A proline in a surface loop of tetracenomycin F2 cyclase marks the site considered here. A valine and a threonine flank it, forming a small, largely nonpolar patch with charged residues around it. The binder is a nanobody (VHH). All structures and effects on binding described here are inferred by computation, not observed in experiments.

Target sequence: MDRSLIVAKVVPTAEDRVAEIFAESDATELPGLVGVRHRSLYRLHDLYVHLLETEAPAQGAVEEARGHPEFVRVSERLRPYISPYLPTWRSPRDAMAHCFYRYDAPGRQSHRYDALGRQS

Starting nanobody: QLQLVESGGGLVQAGGSLRLSCTASGSTEAMGWFRQGPGKEREFVAYILVILGITYYADSVKGRFTISRDNAKNTLYLQMNSLKSEDTAVYYCAAKPSRILYTKTVWGKGTRVTVSS

Computed backbone of the complex, before any changes:
Amino acid sequence: MDRSLIVAKVVPTAEDRVAEIFAESDATELPGLVGVRHRSLYRLHDLYVHLLETEAPAQGAVEEARGHPEFVRVSERLRPYISPYLPTWRSPRDAMAHCFYRYDAPGRQSHRYDALGRQS
Amino acid sequence: QLQLVESGGGLVQAGGSLRLSCTASGSTEAMGWFRQGPGKEREFVAYILVILGITYYADSVKGRFTISRDNAKNTLYLQMNSLKSEDTAVYYCAAKPSRILYTKTVWGKGTRVTVSS
């Protein structure tokens, strides 16, 4: 399981619309193509944080999905509301937060999955 | 329950100016303007972060429109200058109530702006 934090700017009064756009997109085949296991969206003022958990590193899965009609559609629908946090950002990679510390508490064995996502 | 009341819409000549107002009945953390033109989807115009005073504009209105707020009157303004026929729309005030998690955006009823040649 791979975790990504995508940071951007959001129109605060459009967060309901952004949630609707993602809900509609998540009902298509697109989450399965990307390998999405969890998505949640957060706002603090106009700061947008998108927590994404995927089966494999998101960068590669997203690159493979970029040409898919549903990927293009969701991106176009979000464009009026989601913008680069800094005007100097030029690519999606600029929006990905750097993880500089991680703590994982000892887990419960009854729900452990192997590296292939199979429950053990 | 937060309520928003817009005013200031009307008929104006191209190149003219108009100021919209929106009074909120309660505390807000962000406020903004959207508009919906004939046959179009509702689109973002501008927002203001209430406490920080930070503003942001859609590209189509940058340099022509100014969003501002009078905190004492709990009133949001949109000063629209150099108006074009493309600015013809119903303008909606929108707000996020303060200190409420998982709350929906509150919308006003809208005020009509018509820009004629």
């Amino acid at each position: 399981m791979d975790r990504s934090l995508i940071v951007a700017k959001v129109v605060p009064t459009a967060e309901d619309r952004v949630a609707e756009i993602f809900a509609e997109s998540d009902a298509t085949e697109l989450p399965g193509l990307v390998g999405v296991r969890h998505r949640s969206l957060y706002r603090l003022h106009d700061l947008y944080v998108h927590l994404l958990e995927t089966e494999a590193p998101a960068q590669g899965a997203v690159e493979e999905a970029r040409g898919h009609p549903e990927f293009v559609r969701v991106s176009e629908r979000l464009r009026p509301y989601i913008s680069p946090y800094l005007p100097t950002w030029r690519s999606p990679r600029d929006a990905m937060a750097h993880c500089f510390y991680r703590y994982d508490a000892p887990g419960r064995q009854s729900h452990r999955y192997d590296a292939l996502g199979r429950q053990s | 329950q937060l309520q928003l009341v817009e005013s200031g819409g009307g008929l104006v000549q191209a190149g003219g100016s108009l100021r919209l107002s929106c009074t909120a009945s309660g505390s807000t953390e962000a406020m903004g303007w959207f508009r919906q033109g004939p046959g179009k989807e509702r689109e973002f115009v501008a927002y203001i972060l209430v406490i920080l005073g930070i503003t942001y504009y859609a590209d189509s209105v940058k340099g022509r429109f100014t969003i501002s707020r009078d905190n004492a009157k709990n009133t949001l303004y949109l000063q629209m200058n150099s108006l074009k026929s493309e600015d013809t729309a119903v303008y909606y005030c929108a707000a996020k109530p303060s200190r409420i998690l998982y709350t929906k955006t509150v919308w006003g009823k809208g005020t009509r702006v018509t820009v004629s040649s």

Residues are numbered sequentially along each chain, not by an antibody scheme. In the starting model, the binder's F44 and Y47 lie against target V11, its A30, Y47 and K96 against target P12, and its F34, A94, K96 and T105 against target T13. Binder L49 and L52 meet a second loop at target H45, and binder Y56 rests on target K9. Salt bridges join binder E29 to target R43 and binder K96 to target E15. Each trial alters the running best, initially this design.

## Trial 1: Y47I/L49N/T105K

The triple substitution Y47I/L49N/T105K gives a much poorer predicted binder. Beforehand, binder Y47 covers target V11 and P12 and hydrogen-bonds to D46, binder L49 leans on target H45 and D46, and binder T105 hydrogen-bonds to the backbone of target T13. The variant cannot be placed reliably on the target. With all these interface residues changed together, the blame cannot be divided.

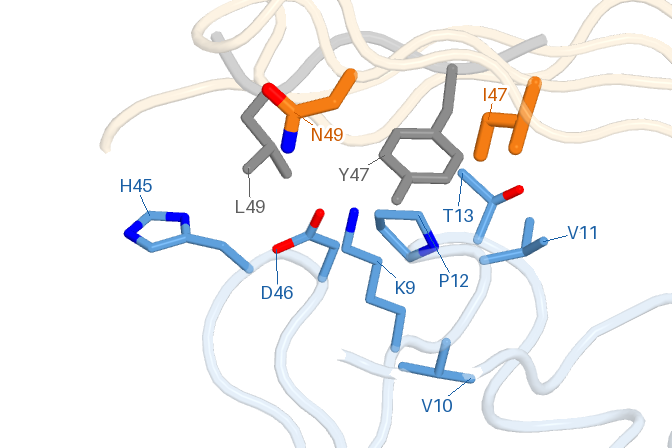
Binder substitutions Y47I and L49N, old side chains gray and new ones orange, with target residues including V11, P12, H45 and D46 in blue. The close-ups each come from a single predicted structure, whose polar contacts are dashed; the text follows the consensus of the predictions, so the two can differ.

## Trial 2: I51L

I51L leaves predicted binding about the same. Neither isomer keeps a lasting contact with the target, so moving the side chain's branch point probably matters little to the interface. The starting design remains the running best.

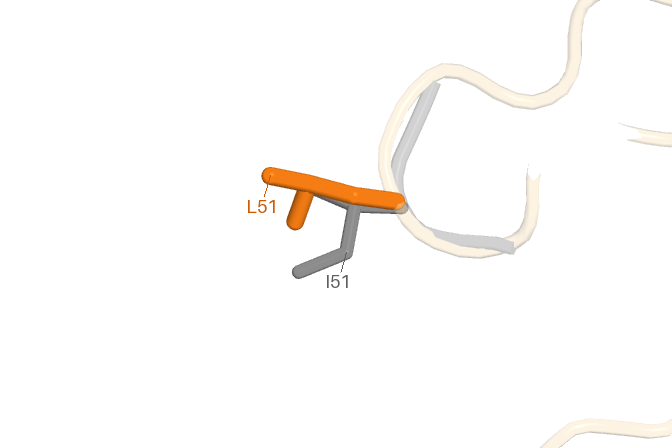
Binder substitution I51L, with no target residue near enough to appear.

## Trial 3: T105I

With T105I, the nanobody is a poorer predicted binder. Isoleucine keeps threonine's branched shape but lacks the hydroxyl that bonds to the backbone of target T13. That loss may matter in this background, though the variant's position is too uncertain to show what isoleucine does instead.

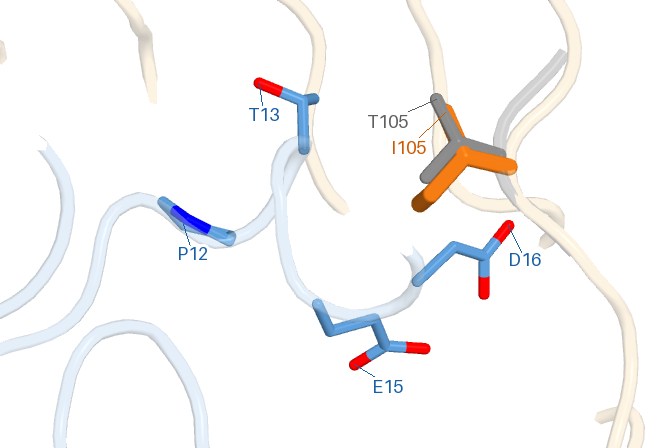
Binder substitution T105I beside target P12, T13, E15 and D16.

## Trial 4: G32L/Y47W/L49R

G32L/Y47W/L49R makes a far poorer predicted binder. Binder G32 originally grazes target T13, while binder Y47 and L49 together span target V11, P12, H45 and D46. Every replacement is larger, and arginine also brings charge to a nonpolar position. Crowding is a plausible cause, but no dependable complex emerges to confirm it or to single out a substitution.

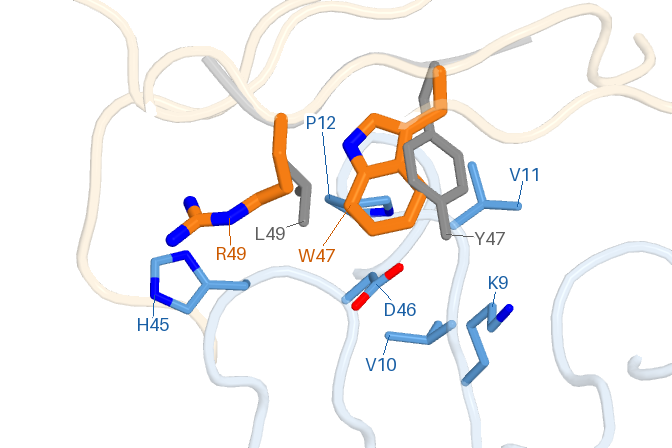
Binder substitutions Y47W and L49R, laid onto the earlier design's pose, near target V11, P12, H45 and D46.

## Trial 5: I54T

I54T yields a better predicted binder and is carried forward. The isoleucine has no persistent partner, whereas the threonine just reaches target D46. Elsewhere, binder Y56 stops resting on target K9. A smaller, polar side chain may be more comfortable beside an aspartate and the surrounding water, but so faint a contact does not fully explain the gain.

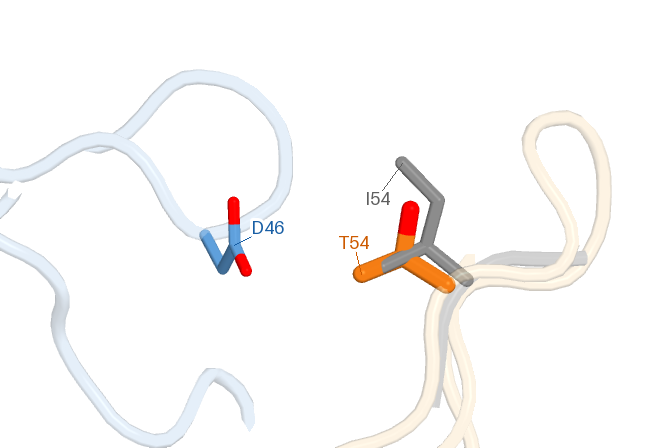
Binder substitution I54T next to target D46.

## Trial 6: E29D/S98A/T103P

Adding E29D/S98A/T103P to the new running best produces a poorer predicted binder. Binder D29, a methylene shorter than glutamate, loses the salt bridge to target R43. Binder position 98 stays out of contact, and P103 brushes target E15 and D16 as threonine did. Binder K96 gains a salt bridge to target D16 and is no longer close to the like charge of R43, yet this does not compensate. The lost bridge or proline's constraint on the backbone could be responsible; the trial does not separate them.

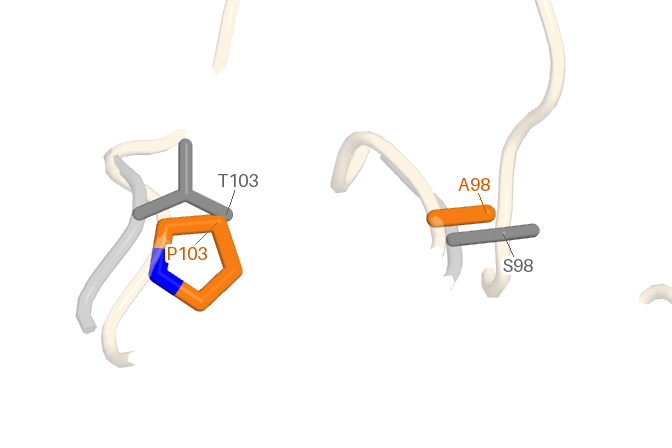
Binder substitutions T103P and S98A, with no target residue within drawing range.

## Trial 7: T105I

T105I, now in the presence of I54T, again gives a poorer predicted binder. Binder I105 lies against target T13, E15 and D16 and keeps its backbone hydrogen bond to D16. The threonine's side-chain hydrogen bonds to target T13 and D16 disappear, however, and binder K96 loses its packing against target P12 and T13. Here the added nonpolar surface apparently fails to repay those losses.

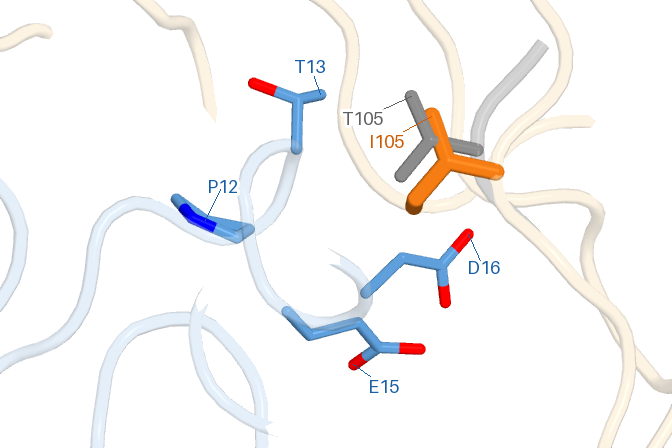
Binder substitution T105I among target P12, T13, E15 and D16.

## Trial 8: I51A

The I51A variant is neither a better nor a poorer predicted binder, and it is not kept. Binder position 51 still has no regular partner on the target, and binder F34 gives up its contact with target A14 at no evident cost. Since both leucine and alanine are tolerated, side-chain size at 51 seems unimportant over this range.

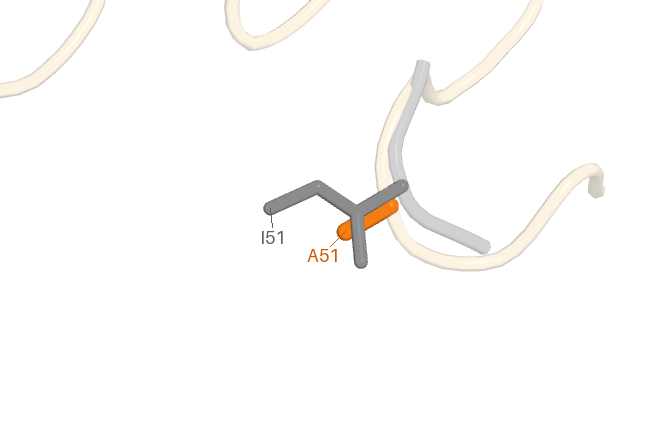
Binder substitution I51A, with no target residue close enough to show.

## Trial 9: L52W/Y56F/K96R

A much poorer predicted binder results from L52W/Y56F/K96R. In the running best, binder L52 rests on target H45, binder Y56 skims target S83, and binder K96 runs along target P12 and T13 to pair with E15. The variant has no trustworthy binding geometry, so the cause is unresolved. Substitutions within a chemical class can still be disruptive: tryptophan is far bulkier than leucine, and arginine spreads its charge over a broader group than lysine.

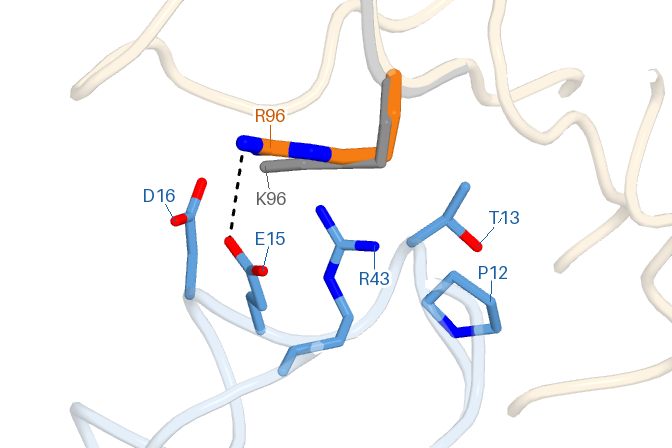
Binder substitution K96R with target P12, T13, E15, D16 and R43.

## Trial 10: G32E

G32E alone makes the nanobody a far poorer predicted binder. The glycine lies just within reach of target T13, and with glutamate the model finds no convincing way to seat the binder. Glycine's lack of a side chain probably leaves room for the target loop, which would also fit the result for the combination containing G32L. A residue can matter greatly while making almost no contact.

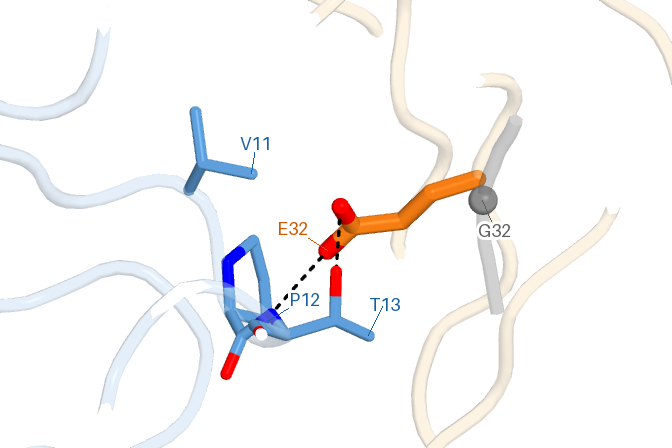
Binder substitution G32E facing target V11, P12 and T13.

## Trial 11: Y56D

Y56D gives a better predicted binder and joins I54T in the running best. The binder's tyrosine makes only glancing contact with target S83, whereas the aspartate forms a salt bridge with target K9. The likely lesson is that a short side chain of complementary charge does more here than a large, loosely engaged ring.

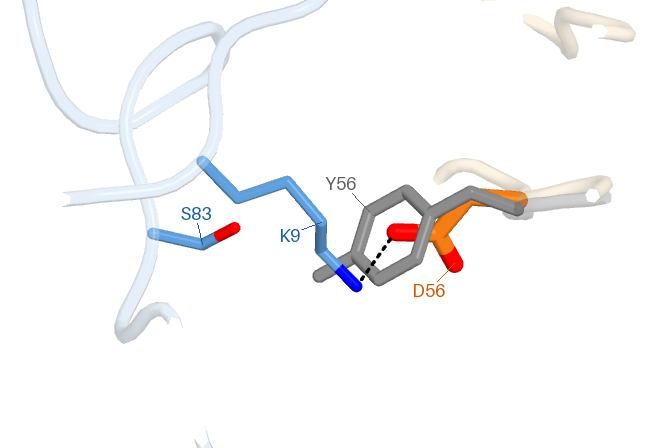
Binder substitution Y56D near target K9 and S83.

## Trial 12: D56W

After D56W, the design is a poorer predicted binder, so aspartate stays. The salt bridge vanishes, and tryptophan only grazes target K9 and S83. An aromatic ring can interact well with lysine, but both tyrosine and tryptophan trail aspartate here, supporting the inference that charge pairing is what helps.

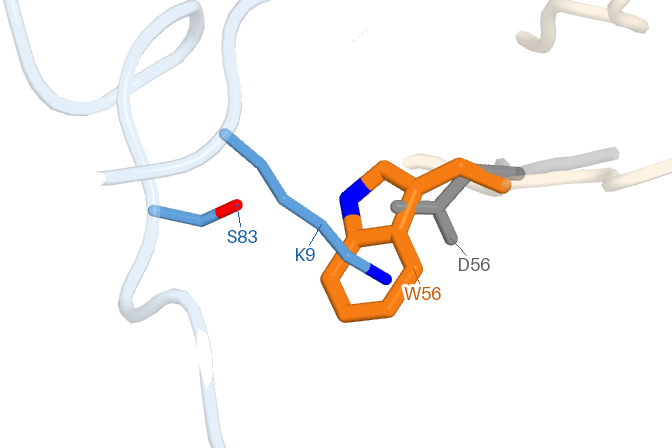
Binder substitution D56W near target K9 and S83.

## Trial 13: Y47D

Y47D turns the running best into a much poorer predicted binder. The binder's tyrosine links both target loops, covering V11 and P12 while hydrogen-bonding to D46. Aspartate removes the ring and would bring negative charge toward target D46. Either effect could hurt, although the variant's placement is too doubtful for its contacts to be read.

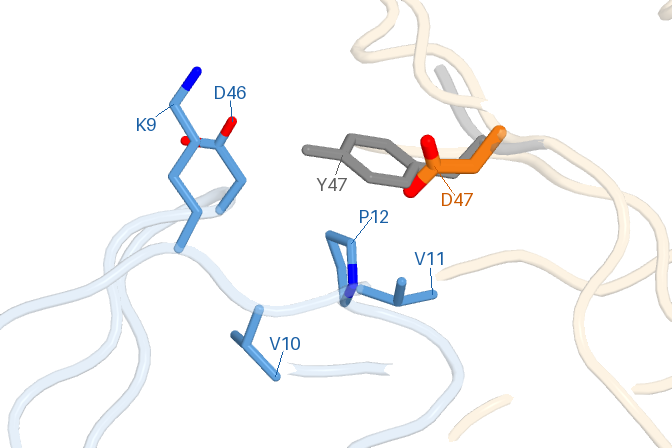
Binder substitution Y47D with target K9, V10, V11, P12 and D46.

## Trial 14: Y47K

The opposite charge, Y47K, also makes a far poorer predicted binder. Lysine could in principle pair with target D46, yet again no reliable complex is found. Because both charges fare badly, repulsion alone is an inadequate explanation. The more likely common cause is loss of the tyrosine's broad packing against target V11 and P12, along with its well-placed hydroxyl.

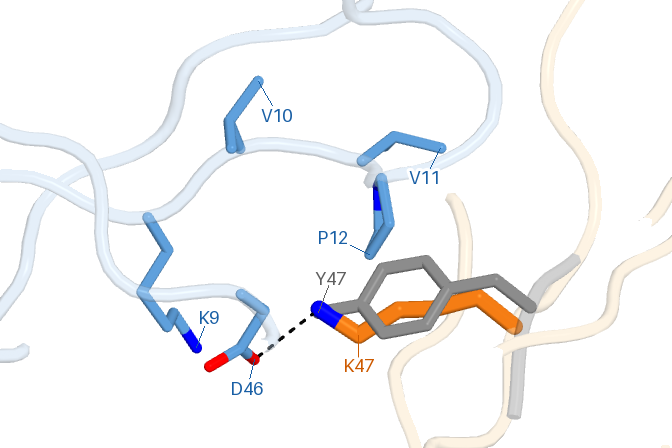
Binder substitution Y47K with target K9, V10, V11, P12 and D46.

## Trial 15: S98A/L101R/T105I

S98A/L101R/T105I produces a better predicted binder, and all three substitutions are kept. Binder positions 98 and 101 have no stable target contact before or after. Binder I105 trades threonine's hydrogen bond to target T13 for packing across T13, E15 and D16, retaining its backbone bond to D16, while binder K96 loses contact with target P12 and T13.

Much the same exchange accompanies a poorer result in trial 7, so the contacts do not explain this gain. Binder R101 might offer long-range attraction to acidic target residues, or the altered loop or the presence of D56 might suit isoleucine better. No single substitution can take the credit.

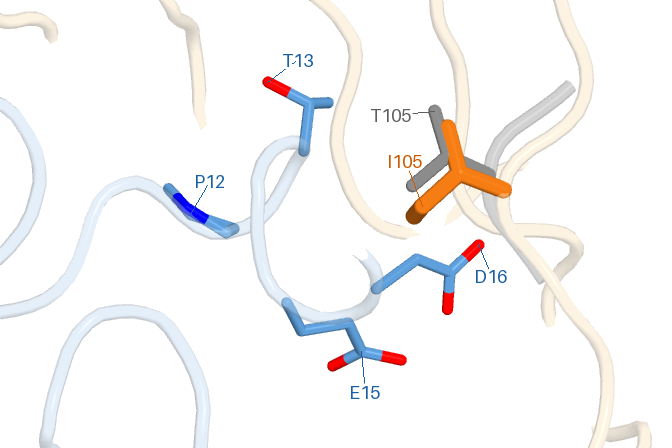
Binder substitution T105I alongside target P12, T13, E15 and D16.

## Trial 16: E29D

On its own, E29D gives a comparable predicted binder, and the running best keeps glutamate. This time binder D29 maintains the salt bridge to target R43, and binder K96 is no longer close to that arginine. Either acid can evidently serve in this background, which cautions against blaming trial 6 on E29D alone.

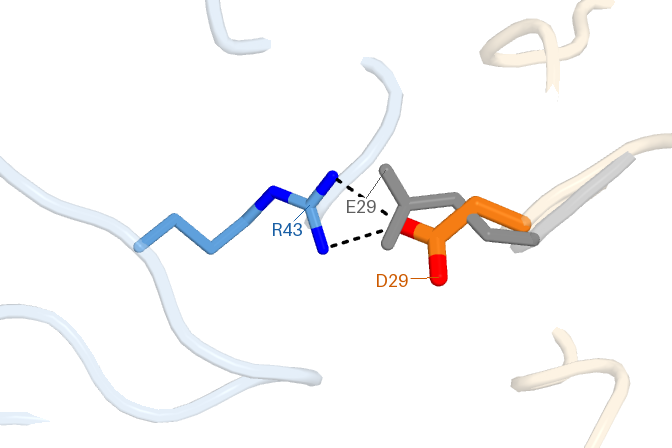
Binder substitution E29D beside target R43.

## The resulting design

The best design overall carries I54T/Y56D/S98A/L101R/T105I. It is a far better predicted binder than the start, though its interface is modelled with only moderate confidence.

Final nanobody: QLQLVESGGGLVQAGGSLRLSCTASGSTEAMGWFRQGPGKEREFVAYILVILGTTDYADSVKGRFTISRDNAKNTLYLQMNSLKSEDTAVYYCAAKPARIRYTKIVWGKGTRVTVSS

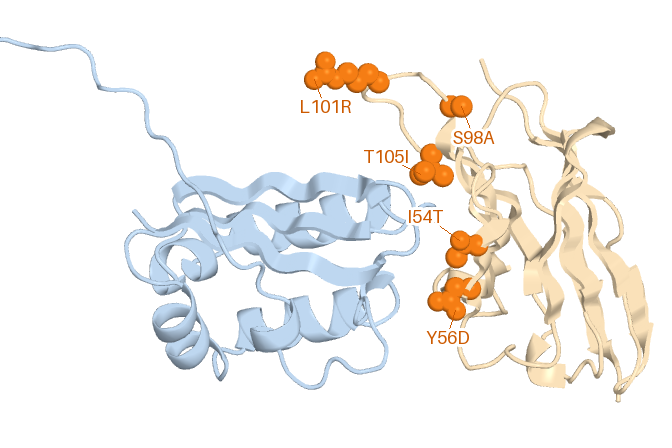
The whole final complex, with the target pale blue, the binder pale orange and side chains that differ from the start as orange spheres.

At the center of the site, the predictions favor a binder with tyrosine at 47, spanning target V11, P12 and D46, and glycine at 32 beside target T13. Binder A30, F34, F44, L49, L52 and A94 supply the surrounding nonpolar packing, although none is tested alone.

Around that center they favor complementary charges: aspartate at binder 56 for target K9, an acid at 29 for target R43, and the retained lysine at 96 for target E15. Threonine is preferred to isoleucine at binder 54, while 51 tolerates leucine or alanine. Binder 105 meets target T13 and D16; threonine is favored there when the position changes alone, and isoleucine comes out ahead only together with S98A/L101R. The changes to avoid, on these predictions, are a charged replacement for binder Y47, a large or acidic side chain at 32, and an aromatic ring in place of the aspartate at 56.